Designing a nanobody against a CheY-like chemotaxis protein

The surface covered by our nanobody was a short strand, with its neighbouring helices and loops, on a CheY-like chemotaxis protein from Sphaerisporangium. Much of it was alanine and valine, bordered by charged side chains. No experiment stands behind these structures or outcomes; all were computed.

The target sequence was: MIVDDNDHFLTVAGRVLDRGEVRVVGVSRGPDAMERFLELDPDVALVDVELGDGDGFELAERLCRAVRHRAPCVILISARDGRDVADLVEESSAVAFVAKADLSVETILAVVRATGCHSAV

The starting nanobody, numbered sequentially rather than by an antibody scheme, was: QVQLQESGGGLVQAGGSLRLSCTASGRTSNYPVMGWFRQAPGKDREFVAAINSDGDIIDNAGSVKGRFTISRDNAKNTVYLQMNSLKPEDTAVYYCAATKIVFGTNPEEYSYWGQGTQVTVSS

Predicted structure:
Amino acid sequence: MIVDDNDHFLTVAGRVLDRGEVRVVGVSRGPDAMERFLELDPDVALVDVELGDGDGFELAERLCRAVRHRAPCVILISARDGRDVADLVEESSAVAFVAKADLSVETILAVVRATGCHSAV
Amino acid sequence: QVQLQESGGGLVQAGGSLRLSCTASGRTSNYPVMGWFRQAPGKDREFVAAINSDGDIIDNAGSVKGRFTISRDNAKNTVYLQMNSLKPEDTAVYYCAATKIVFGTNPEEYSYWGQGTQVTVSS
């Protein structure tokens, strides 16, 4: 699942990331992200740190708390430099941060394998 | 908390080789990225190399020019830096580091740091 308030990004990322071992089961502009997450039960959620009127870090915490039977796989994404958000990323319950320019199927799979998220707790 | 423990530093002649090791320990999930930085006296920390758990590598080709190789043993939670064809300008304290930021090359992006190990390359 991909959460971003940018419709163009949602369209492009939804197409590019929907290949190989990864399926994009849904997208959200942000306001309906929790409802969509609970409905779709995705293995991974990509959450933009800037969601227009919303806070992507706050949403990521809510999504992580909603997962009860396994380690949550929430990955923060941004067009911003990781240096600008490093402290907030470390404090978050998200397992990783990926700059949008580095986002790919391979990067997502590498994060899941490296962190052991999605595994039963 | 992740704890990083470095080993393998020392004194070596120019043209020689060293292998640094960094072992991660702790009860938390593995970090997606581990890497090496170095700091020569009077200089800022310089990115050397990083590797994720799938073996994808980023290195500082400008300063190490293919002389250094990073590798990872996931079973041991250990990252290695093989340093070949060492030069006096490679003399520095070498730091192991870990981060959640994928492909991070700046020190500000790394959350955990080892204590550093001294590498001294004599003429």

Its CDR3 loop made most of the contacts, with K100 and V102 pairing backbone to backbone with target F97. Each variant was built on the best design so far, which we will call the template.

We began with N30E+F103Y+S111T. Binder N30 had grazed target A114 and T115, F103 had rested on target D102, and S111 had hydrogen-bonded to target E90. The variant was predicted to be the weaker binder. It could not be placed reliably on the target, so the cause stayed open.

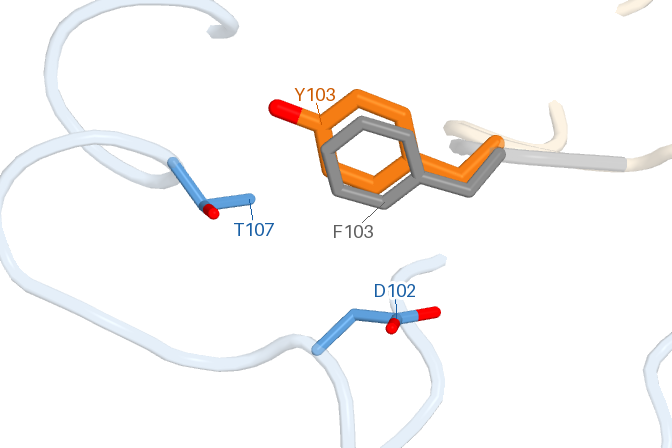
F103Y is shown with target D102 and T107, with the old side chain gray, the new one orange and target residues blue. Only one of the repeated predictions is pictured each time, with dashes for its possible hydrogen bonds; the text counts only contacts that most of the models share.

In N30Q+D54A+K100N, the change at N30 came with replacement of D54, salt-bridged to target R113, and K100, which had lain against target V89 and V95 and hydrogen-bonded to the backbone of S92 and A94. Predicted binding was far worse than the template's. No dependable pose emerged, but asparagine was plausibly too short to reproduce the lysine's contacts.

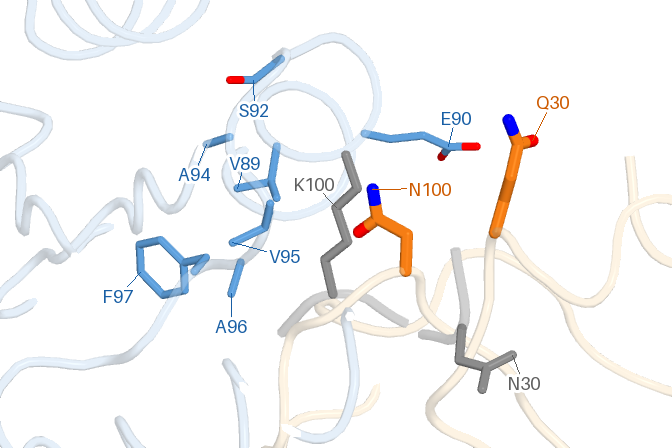
K100N and N30Q are shown with target V89, S92, A94, V95 and F97.

S29F+Y31F+F103W+S111N altered S29, which had brushed target T115, along with F103 and two hydrogen-bond partners of target E90, Y31 and S111. Our calculations indicated that it disfavored complex formation. Its placement was uncertain, though phenylalanine lacks the hydroxyl that tyrosine can offer a carboxylate, which may have contributed.

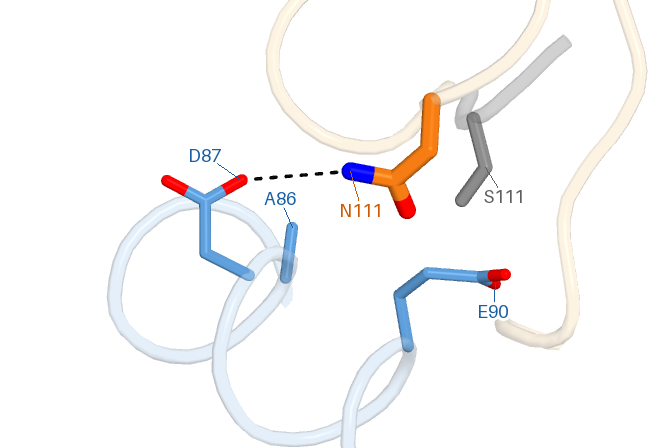
S111N is shown with target A86, D87 and E90.

Y31N+P32F+I101S changed Y31 again, with P32, lightly touching the target around A96 and A114, and I101, nestled against target G82, A86 and F97. Predicted affinity fell sharply, and no clear pose remained. Putting a small polar serine against that nonpolar patch was one possible cost.

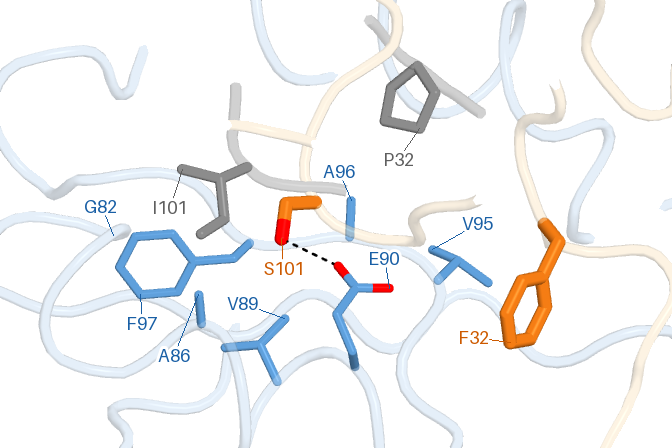
I101S and P32F are shown with target G82, A86, A96 and F97.

N30Y+Y31L+F103L+E108P revisited three of these positions and added E108, which had leaned on target R83. The substitutions rendered the modelled binder much less potent. Without a trustworthy structure, we could only suspect the lost Y31 hydroxyl or proline's constraint on CDR3.

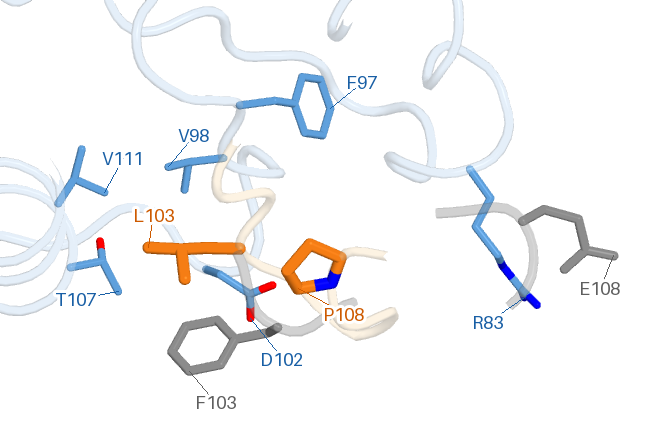
F103L and E108P are shown with target R83, V98, D102 and T107.

Y31E+N52R+V102N+Y112E replaced both tyrosines bonded to target E90, along with N52, just reaching target A110, and V102, seated on target V98. The prediction was a large loss of affinity, with no reliable pose. The new carboxylates may have repelled E90, and asparagine may have suited the nonpolar strand poorly.

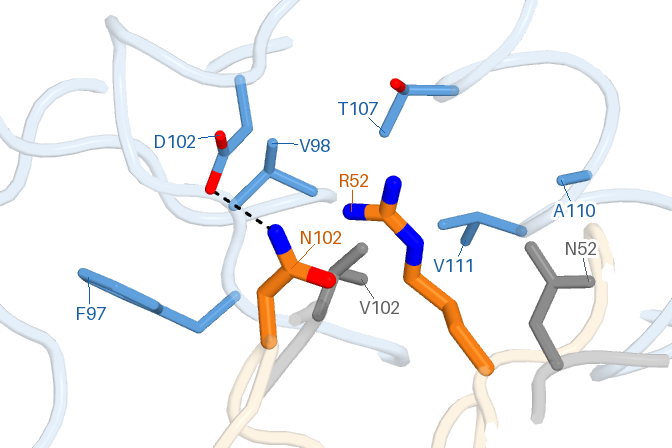
V102N and N52R are shown with target F97, V98 and A110.

F103L alone exchanged the ring resting on target D102 for a branched chain. This variant was computed to bind neither more strongly nor more weakly, and the template stayed. Leucine kept the contact, while binder Y112 settled against target E90. The ring therefore seemed dispensable, and the earlier loss involving F103L probably arose from its companions.

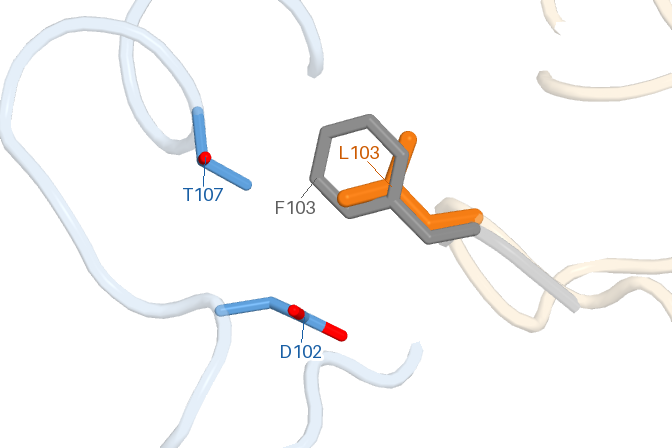
F103L is shown with target D102 and T107.

N30F+K100M+F103G changed the peripheral N30, the lysine bonded to the target's backbone, and the ring on target D102. Predicted binding was worse than the template's, and the geometry was unresolved. Methionine approaches lysine's length but has no amino group to donate hydrogen bonds, while glycine has no side chain to pack; either could have mattered.

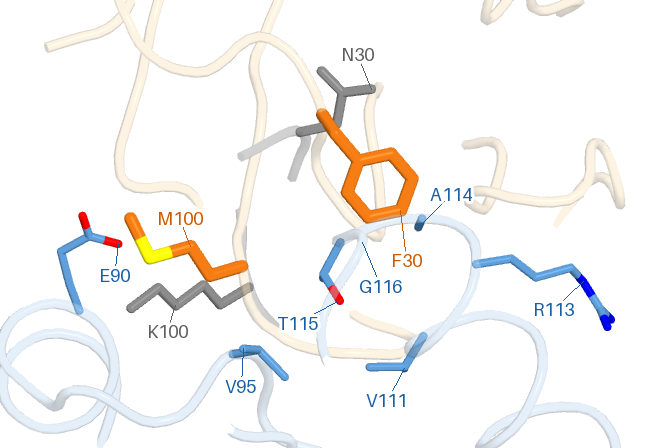
K100M and N30F are laid onto the template's pose, with target E90, V95, A114 and T115.

N30L+I101H+V102W combined another change at N30 with replacement of the aliphatic pair lying against target A86, F97 and V98. The calculations strongly disfavored complex formation and gave no convincing pose. Polar histidine and bulky tryptophan may have fitted badly where the two backbones met.

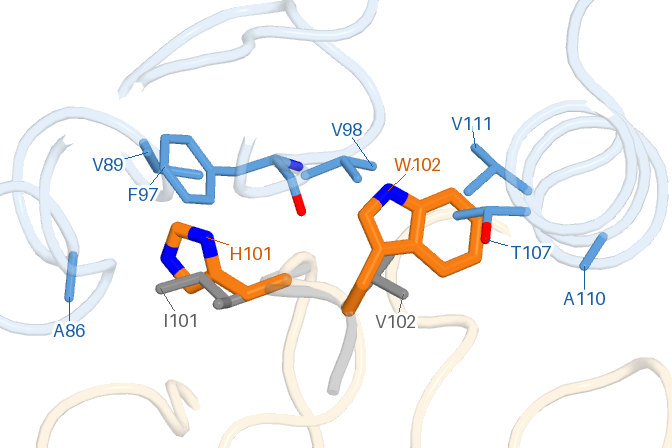
V102W and I101H are laid onto the template's pose, with target A86, F97, V98 and V111.

D54S removed the CDR2 aspartate that had touched target A110 and formed a salt bridge with R113. Predicted affinity increased, and this variant became the template. Serine kept the A110 contact without the bridge. Elsewhere, binder Y112 gained packing against target E90, and E108 lost its packing against target R83. These contacts did not readily explain the gain, though partly burying the aspartate may have cost more than its bridge repaid.

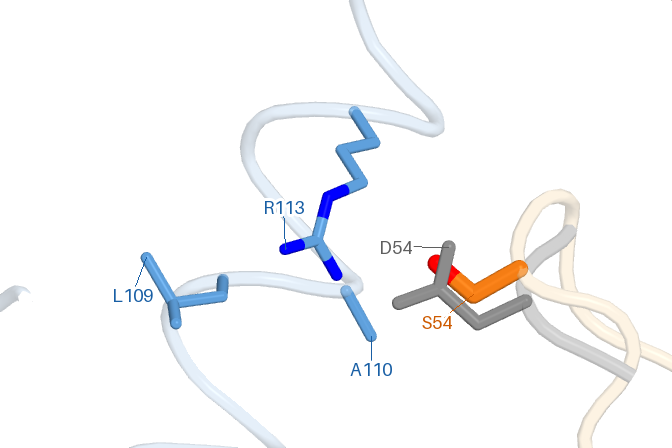
D54S is shown with target L109, A110 and R113.

N52L+V102I+N106D changed N52, at the fringe of target A110, V102, on target V98, and N106, against target R83. It rendered the modelled binder far more potent, and all three substitutions were carried forward. L52 now lay against target A110 and A114. I102 kept the backbone pairing and spread across target A96, V98 and V111, while D106 formed a salt bridge with target R83. Binder S54 also shifted onto target R113 and A114, and binder D56 gained a salt bridge to R113. Fuller nonpolar packing and complementary charges probably helped, but no substitution could be credited alone.

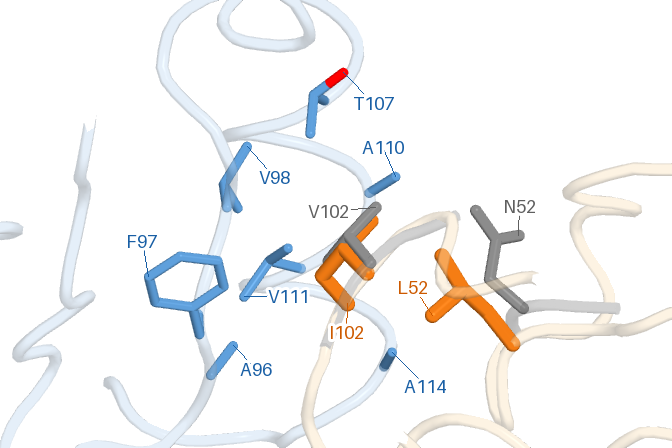
V102I and N52L are shown with target A96, V98, A110, V111 and A114.

M34T+I57V+I58L+E108R altered three residues with no steady target contact, plus E108, which had only skimmed target R83 and A86. The predicted outcome was a gain of affinity, and this became the template. The first three positions still made no steady contact, and R108 put a positive charge near target R83, which would ordinarily repel it. The contacts did not explain this result.

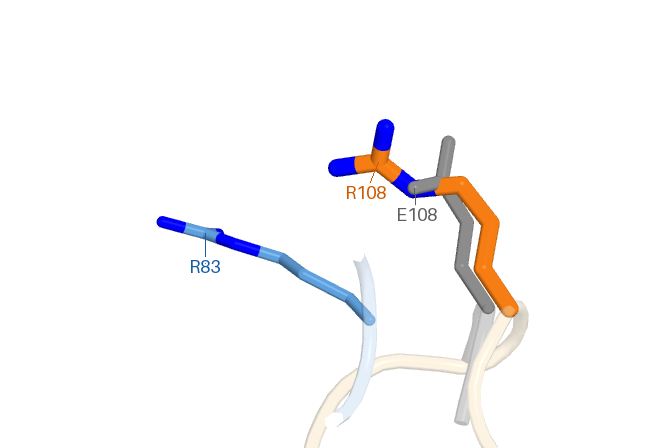
E108R is shown with target R83.

P32L replaced a CDR1 proline that by now sat against target A114 and T115. The variant was predicted to be the weaker binder. Leucine touched target A96 and A114, but binder K100 lost its packing on target V95 and A96, as did Y31 on target E90. The larger, more flexible residue seemed to unsettle its neighbours.

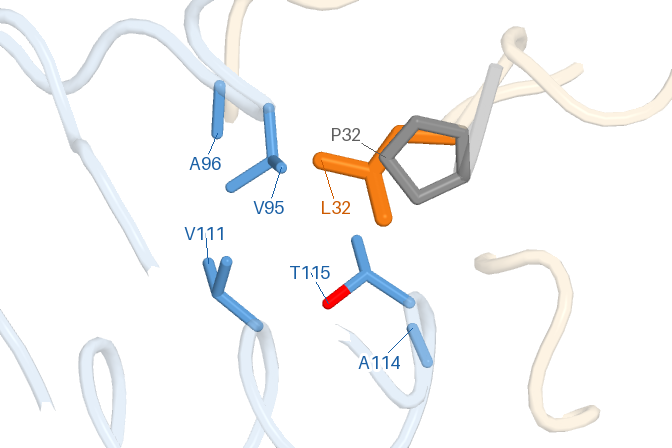
P32L is shown with target V95, A96, A114 and T115.

In N30W+D56Y+E109D, N30 had lacked steady contact, D56 had bridged to target R113, and E109 had lain on target G82 and R83, near the like-charged D81. Computed binding was far worse than the template's. W30 found no lasting partner, Y56 only grazed target E106 and A110, and D109 hydrogen-bonded to the backbone of target R83 but left G82. The lost salt bridge was a likely contributor, though it was not tested alone.

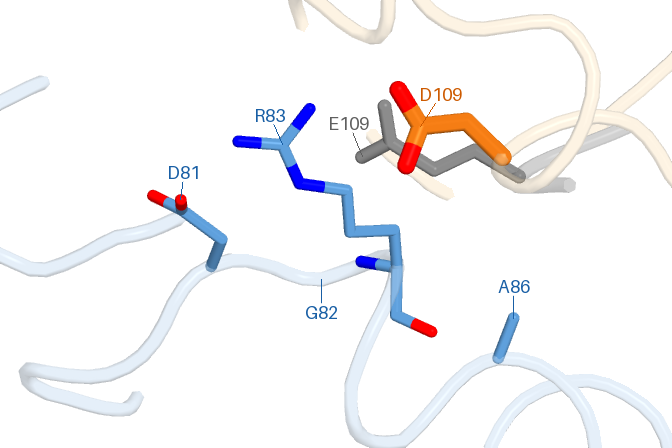
E109D is shown with target D81, G82 and R83.

S29T+P32N+F103Y+E109L changed two residues touching target T115, the ring on target D102, and the glutamate on target G82 and R83. Our calculations indicated that it strongly disfavored complex formation. T29 lost contact, N32 hydrogen-bonded to the backbone of target V95, Y103 added target T107, and L109 kept the glutamate's packing. Although other bonds formed, binder Y31 lost its hold on target E90, and S53 its hydrogen bond to target A114. Disturbance of CDR1 and CDR2 may have outweighed the additions.

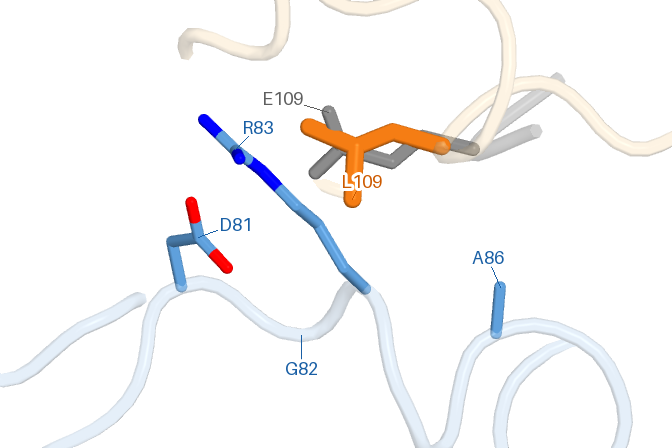
E109L is shown with target D81, G82 and R83.

E109I changed only that glutamate, lying on target G82 and R83 beside D81. Predicted affinity decreased relative to the template. Isoleucine removed the apparent repulsion and still touched R83, but lost G82. Glutamate's reach, or its charge near the arginine, may have been worth the proximity to D81.

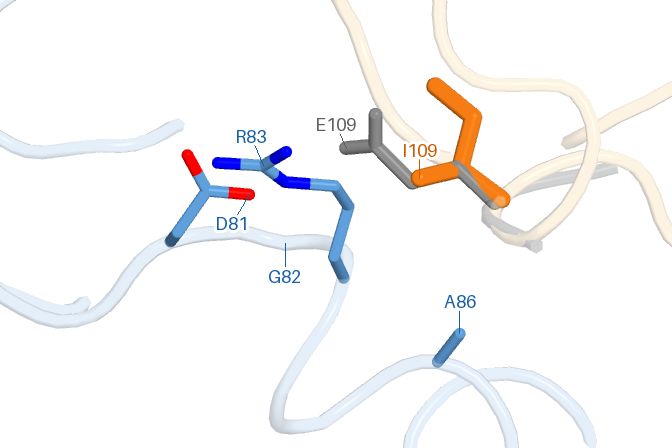
E109I is shown with target D81, G82, R83 and A86.

L52V+S54R+Y112M altered L52, on target A110 and A114, S54, on target R113 and A114, and Y112, now just brushing target E90. It rendered the modelled binder less potent. Valine scarcely reached the alanines, and M112 made no steady contact. R54 hydrogen-bonded to the backbone of target R113, but binder S53 lost its bond to target A114, and K100 lost packing on target V95 and A96. A looser fit along this helix was a plausible reason.

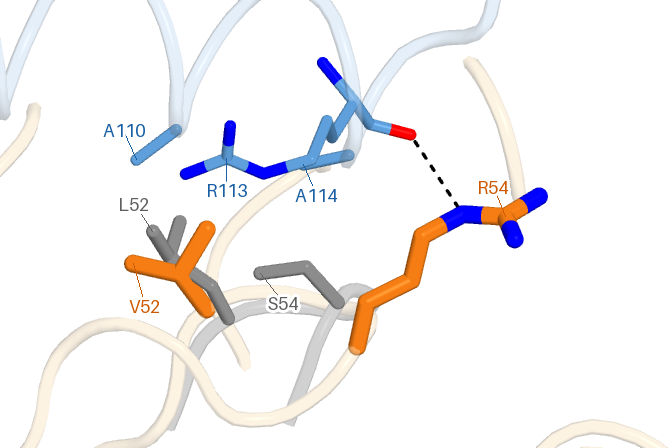
S54R and L52V are shown with target A110, R113 and A114.

The best design overall thus carried M34T+N52L+D54S+I57V+I58L+V102I+N106D+E108R. It was predicted to bind far better than the starting nanobody, with a confidently modelled interface.

Its sequence was: QVQLQESGGGLVQAGGSLRLSCTASGRTSNYPVTGWFRQAPGKDREFVAAILSSGDVLDNAGSVKGRFTISRDNAKNTVYLQMNSLKPEDTAVYYCAATKIIFGTDPREYSYWGQGTQVTVSS

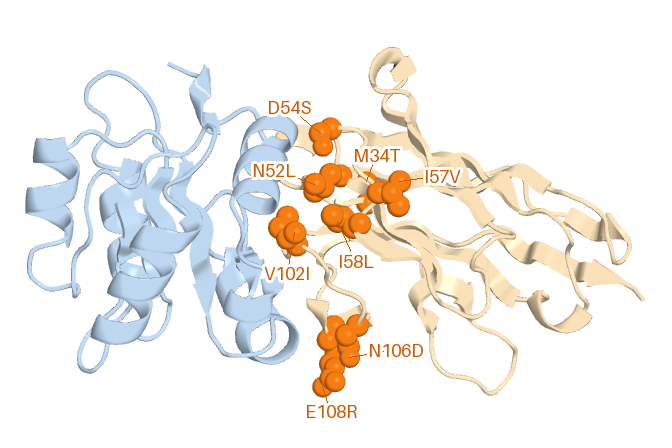
The whole final complex is shown with the target pale blue, the binder pale orange and side chains that differ from the start as orange spheres.

What, then, did this target want? The predictions favored a CDR3 paired with the backbone of target F97, with lysine at binder position 100 reaching the adjacent loop and isoleucines at 101 and 102 covering the nonpolar surface. Position 103 accepted leucine as readily as phenylalanine. Against the target helix bearing A110 and A114, they favored leucine at binder position 52, serines at 53 and 54, and proline at 32. Around the edge, binder D56 and D106 met target R113 and R83, while Y31 and S111 offered hydroxyls to target E90. Many of these preferences came from combined substitutions or from contacts alone, and so remained inferences.

The predictions argued against polar or very bulky residues at binder positions 101 and 102, acids facing target E90, and replacing binder P32, K100 or E109. They also favored judging a charge in its setting, since removing a salt bridge at position 54 improved predicted binding, whereas removing an apparent repulsion at 109 weakened it.